# Mutating a minibinder against a bacterial SHSP domain

The target, a bacterial SHSP domain-containing protein: MNELSIEKRKLAAELCSCVDDEKSSIHLEFTIPGVKKEDIDLKLNNDGFSLKAEKNDAEYVSTGTFCCPVEIEKTEANYENGLLLINIPLKDPWENAYNVTIH

The starting binder, 77 residues long: NELEKEDENIIKVREPEFLKKTKKGKKLYVNYEVEVKNDVSEEDMFKIAKKLKKKLEKKYKGKVFLLGVYPGPDYLN

Predicted structure:
């Protein structure tokens, strides 16, 4: 903010979410009309997500947290016609579990 | 709403929607939506989300929930 940048208007990225317990995943749906796919910045970590999506004189922003451990590397995101659909698999706590030797 | 008192930048906390799947059993899903002042940074939005999550984890132990934070209207810019 220390140069000639123009401050962009921040818009709420409208979110619809659900958990699919048959697939053990979180489904996020963001409605961000007028955003080009290449202008979407979606970040995930083990704690949550951050969405920034710029268009013209505005940017959509949303941030949130997950209840449960997620498989961030298996996350899939698809964007079409202003609708960003994200599927975030939940982590299986027993995947790669270590078998302890009892003496 | 008591959650609205947790941070001065919180404008409104919308009451959660209970989502549950009944085909194979019950699973409580809680979705909180939090509106903050428009000038709050992404980093601070995430900090607010984490603070509220800690408070909600005791209330909803063992249940799945999602907490989202978004900027409110920009009336002054």
């Amino acid at each position: 903010m220390n140069e000639l940048s123009i401050e962009k208007r921040k818009l709420a990225a409208e979110l619809c979410s659900c958990v699919d317990d048959e697939k053990s995943s979180i489904h996020l749906e963001f409605t961000i009309p007028g955003v080009k796919k290449e202008d979407i910045d979606l970040k995930l970590n083990n704690d949550g997500f951050s969405l920034k999506a710029e268009k013209n004189d505005a940017e959509y922003v949303s941030t949130g947290t997950f209840c449960c451990p997620v498989e961030i590397e298996k996350t899939e995101a698809n964007y079409e016609n202003g609708l960003l659909l994200i599927n975030i698999p939940l982590k299986d706590p027993w995947e790669n579990a270590y078998n302890v030797t009892i003496h | 709403n008591e959650l609205e008192k947790e941070d001065e930048n919180i404008i409104k906390v919308r009451e959660p929607e209970f989502l549950k799947k009944t085909k194979k059993g019950k699973k409580l899903y809680v979705n909180y939506e939090v509106e903050v002042k428009n000038d709050v940074s992404e980093e601070d939005m995430f900090k607010i989300a984490k603070k509220l999550k800690k408070k909600l984890e005791k209330k909803y132990k063992g249940k799945v929930f999602l907490l989202g934070v978004y900027p409110g209207p920009d009336y002054l810019n």

Binder strand 3 pairs with the target backbone from T63 to C67, while binder helix 2 lies against target D47, G48, K52 and V61. Other contacts reach target K10, A12, S17, V19 and D21. All structures and outcomes here come from structure prediction, with no measurement of binding.

## Helix 2 near target V61 and T63

Problem. Trial 1 makes M45→L in helix 2. How does it compare with the start?

Solution. It scores below the start, which remains the current lead. Binder M45 rests on target V61 and T63, but with leucine the complex cannot be modelled reliably. Methionine's flexible, unbranched chain may fit here more easily.

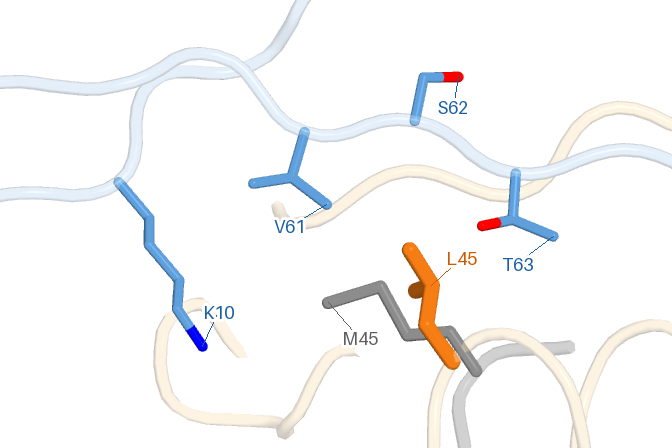
M45→L near target V61 and T63, with the old side chain gray, the new one orange and target residues blue. The close-ups each come from a single predicted structure, whose polar contacts are dashed; the text goes by what most predictions agree on, which may be fewer bonds.

Problem. What does E42→L, a turn earlier in the helix, do in trial 2?

Solution. The mutation is predicted to be helpful and becomes the current lead. Glutamate lay against target K52 and V61; leucine meets target T63, and binder K53 gains contact with target T65. A nonpolar chain probably covers the strand's surface without the cost of shielding a charge from water.

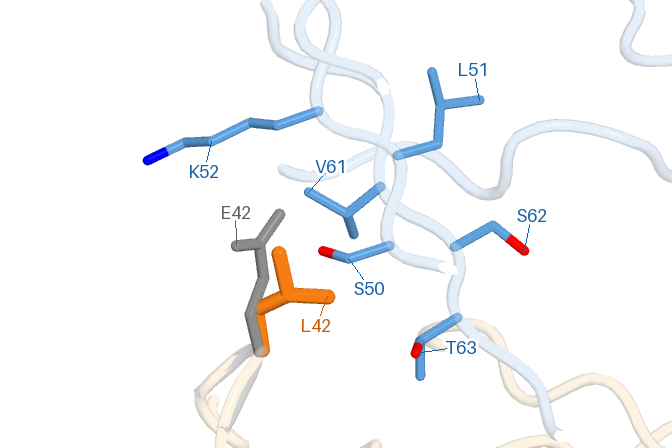
E42→L beside target K52, V61 and T63.

## The loop and strands facing the target

Problem. Trial 3 tries T22→S in a binder loop. What follows?

Solution. It is predicted to be harmless but no improvement, and is not kept. Threonine's contact with target D21 disappears while binder V64 gains one with target V19, so the lost methyl group seems to matter little.

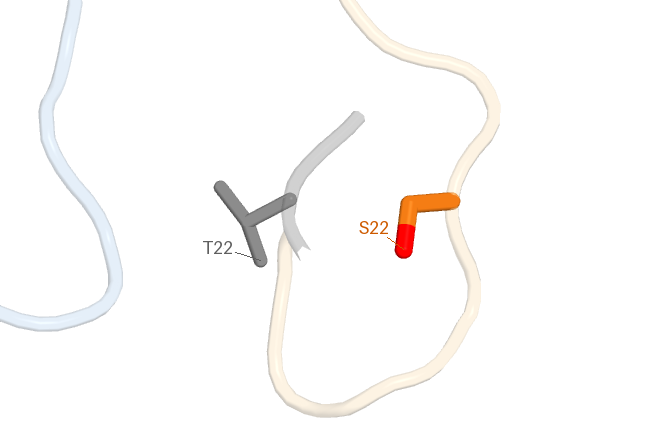
T22→S, with the old binder overlaid on the new pose and no target residue near enough to draw.

Problem. How does L66→S, in strand 3, fare in trial 4?

Solution. It scores far above the current lead and replaces it. Leucine touched target L28 and F66; serine touches target F66 and C67. Binder Y29 now reaches target C67 and C68, and binder F46 reaches target G64. The smaller residue may let its neighbours settle closer, outweighing the loss of binder M45's contact with target V61 and of hydrogen bonds to the target backbone at F66 and C67.

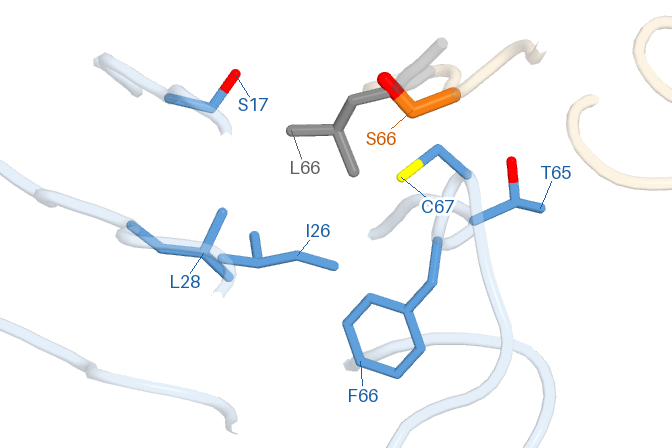
L66→S among target L28, F66 and C67.

Problem. Trial 5 makes L67→F, next along the strand. What is the effect?

Solution. The design scores level with the current lead, which stays. Both residues hydrogen-bond to target T65 through the backbone, and the ring adds no packing on the target. Binder K53 regains its bond to the target F66 backbone without evident benefit.

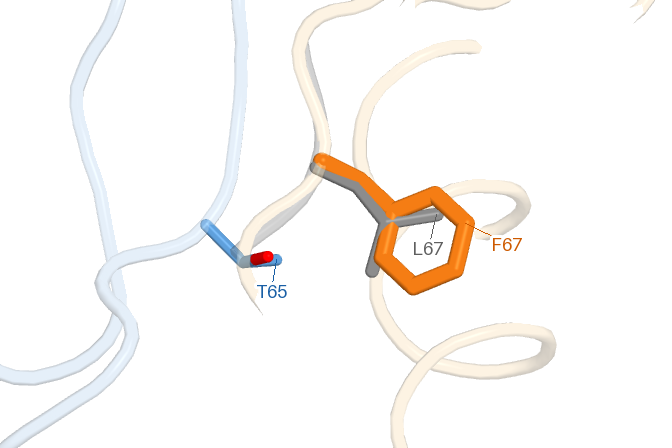
L67→F opposite target T65.

Problem. What happens with Y29→G, in strand 2, in trial 6?

Solution. This mutation is predicted to be very harmful. Tyrosine covered target V19, C67 and C68 and hydrogen-bonded to target D21; glycine holds none of these. Losing that broad nonpolar cover probably explains the drop, and glycine may also loosen the strand.

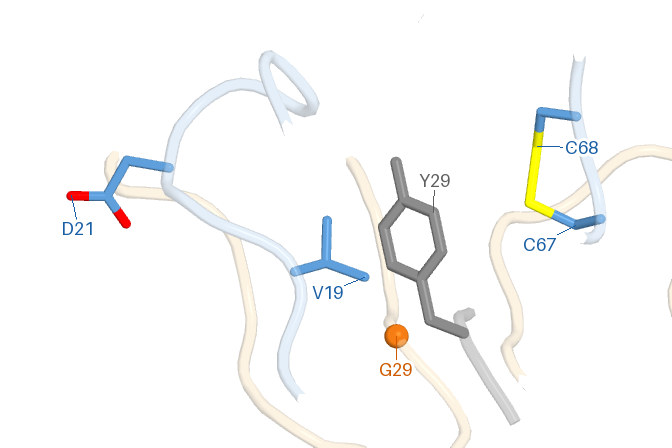
Y29→G facing target V19, D21, C67 and C68.

Problem. Trial 7 places V69→S in strand 3. Where does it stand?

Solution. It scores far below the current lead. Backbone pairing with target T63 survives, though binder S66 loses target C67. The contacts explain little; valine's nonpolar, strand-favoring side chain may support the binder's own fold.

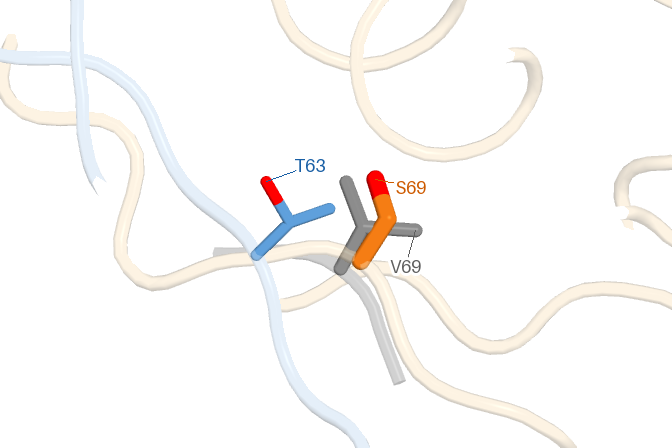
V69→S opposite target T63.

Problem. And V69→E, in trial 8?

Solution. Glutamate is also predicted to be very harmful. The pairing with target T63 goes, as does a hydrogen bond from binder L67 to target T65. Both polar replacements suggest that this position needs valine's shape or hydrophobicity.

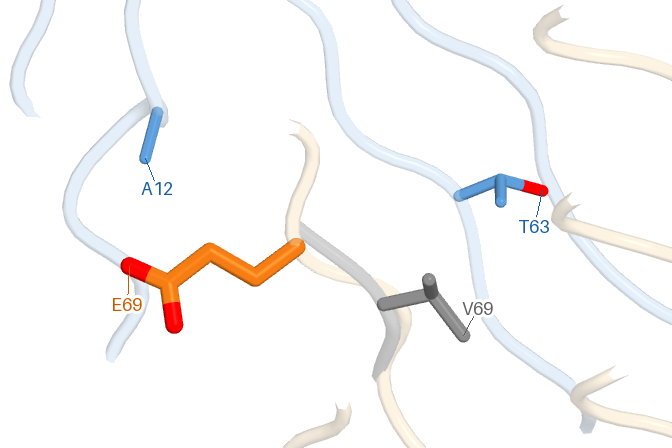
V69→E near target A12 and T63.

Problem. What does S66→H bring in trial 9?

Solution. The result is far below the current lead. Histidine keeps target C67 and trades target F66 for V19 and I26, but binder Y29 loses target C68 and binder F46 loses target G64. Both contacts arrived when serine replaced leucine, so bulk here plausibly holds the partners apart.

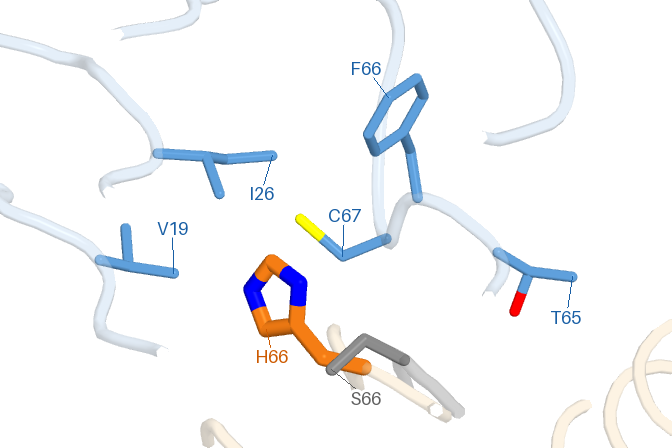
S66→H among target V19, I26, F66 and C67.

Problem. Trial 10 tests F65→Q in strand 3. How does it score?

Solution. It scores below the current lead. Phenylalanine only grazed target F66 and C67, whereas glutamine presses on both and hydrogen-bonds to the C67 backbone. However, binder Y29 loses target C68 and binder S66 loses target C67, so the local gain may disturb the wider fit.

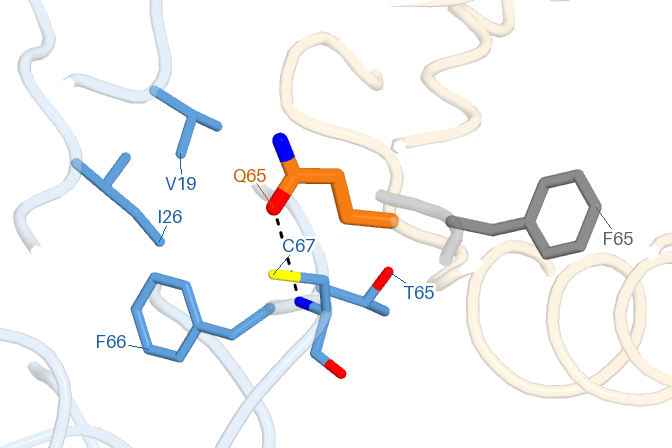
F65→Q beside target F66 and C67.

## Helix 2 and strand 3 around target T65

Problem. In trial 11, what comes of F46→G in helix 2?

Solution. The prediction is that it does great harm. The ring lay over target D47, G48 and G64, while glycine just brushes target T63, and binder Y29 shifts from target C67 and C68 to S17 and C18. The target's glycines probably leave a flat patch that suits an aromatic ring, and a glycine may also weaken the binder's helix.

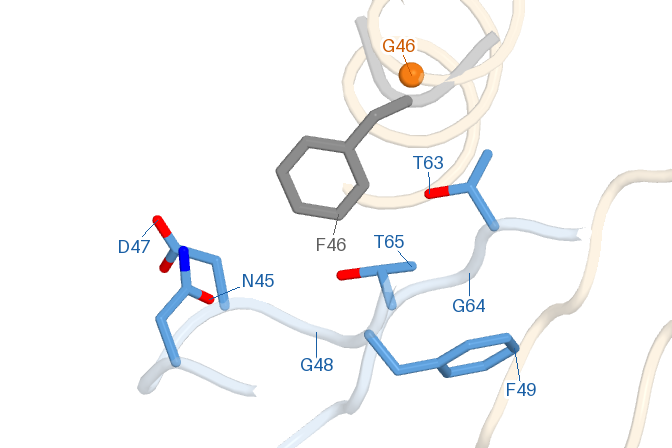
F46→G over target D47, G48 and G64.

Problem. How does F65→S, in strand 3, compare in trial 12?

Solution. Serine scores far below the current lead. Like phenylalanine, it hardly meets target F66 and C67, so the contacts do not explain the drop. Taken with the glutamine result, this suggests that the ring supports the binder's own structure.

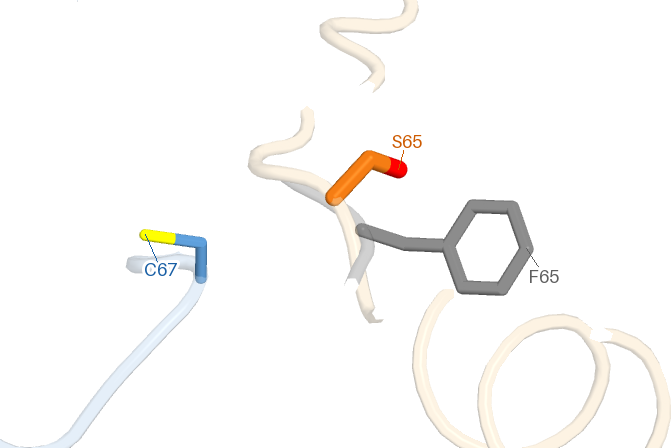
F65→S near target C67.

Problem. Trial 13 makes L67→V in the same strand. What is the outcome?

Solution. Valine scores above the current lead and is carried forward. The backbone bonds to target T65 persist, and binder F46 now also rests on that residue. Valine branches close to the backbone and favors strands, which may steady the pairing better than leucine or phenylalanine does.

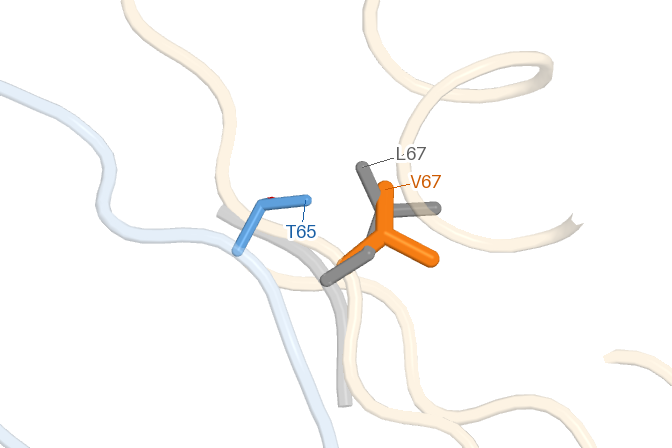
L67→V opposite target T65.

Problem. What does trial 14 show for A49→M in helix 2?

Solution. It is predicted to be very harmful. Alanine only skimmed target G64 and T65; methionine presses on both and on T63. Yet binder V40 loses its hydrogen bond to target K10, and binder L19 and Y29 lose target C18 and C68, respectively. The longer chain probably acts as a wedge.

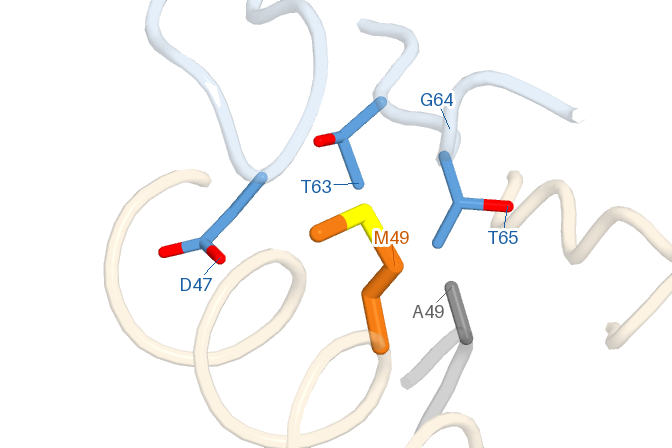
A49→M against target T63, G64 and T65.

Problem. Trial 15 puts A49→H at that position. What results?

Solution. Histidine scores far below the current lead. No dependable pose emerges, so its contacts cannot be read. Together with methionine, it suggests there is little room between the helix and target G64 and T65.

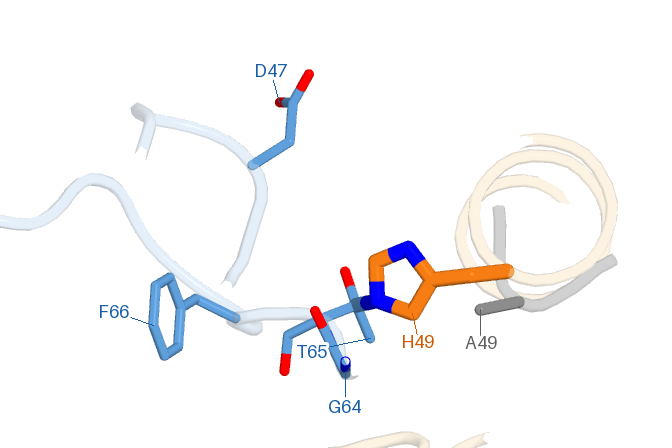
A49→H near target G64 and T65.

Problem. How does K53→I, a turn further along, fare in trial 16?

Solution. The mutation is predicted to do substantial harm. Lysine lay along target T65 and C67; isoleucine meets T65 and F66 instead. Binder A49 draws closer to the target, while binder Y29 and S66 lose target C67. The short, branched chain may shift the helix at their expense.

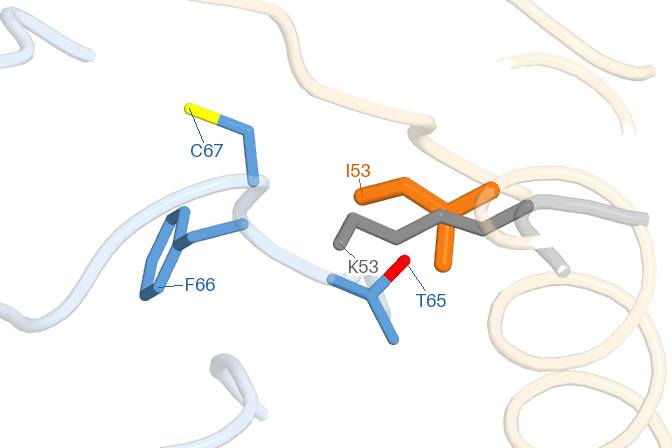
K53→I beside target T65, F66 and C67.

## The whole interface

The best design carries E42→L/L66→S/L67→V, scores far above the start and has a confidently predicted interface.

Its sequence: NELEKEDENIIKVREPEFLKKTKKGKKLYVNYEVEVKNDVSLEDMFKIAKKLKKKLEKKYKGKVFSVGVYPGPDYLN

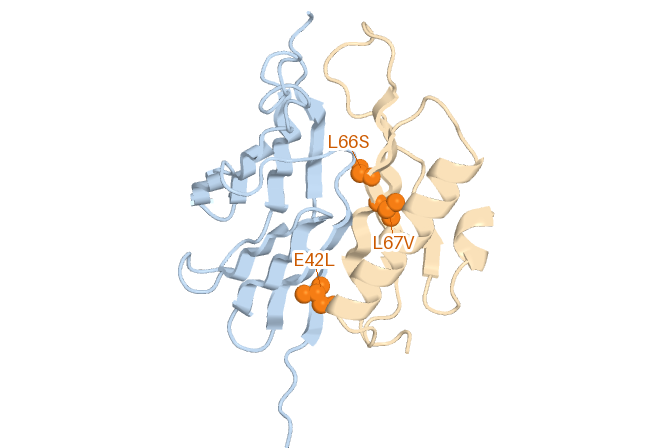
The final complex, with the target pale blue, the binder pale orange and the mutated side chains as orange spheres.

The predictions favor a binder strand paired with target T63 and T65, with valines at binder positions 67 and 69, phenylalanine at 65 and a small serine at 66. They favor aromatic cover from binder Y29 over target V19, C67 and C68, and from binder F46 over target G48 and G64. On the helix they prefer leucine at 42 and methionine at 45 against target T63, alanine at 49, and lysine's long reach at 53.

The final model also shows binder N38, V40, Y70 and P71 around target K10 and A12, backbone bonds from binder L19 and K21 to target V19, and salt bridges from binder K20, K21 and K50 to target D21, D20 and D47, respectively. No trial mutates these positions.

The predictions argue against bulk at binder positions 49 and 66, polar residues at 65 and 69, and stripping the rings from 29 and 46. They also warn against adding contacts at one residue when its neighbours lose theirs.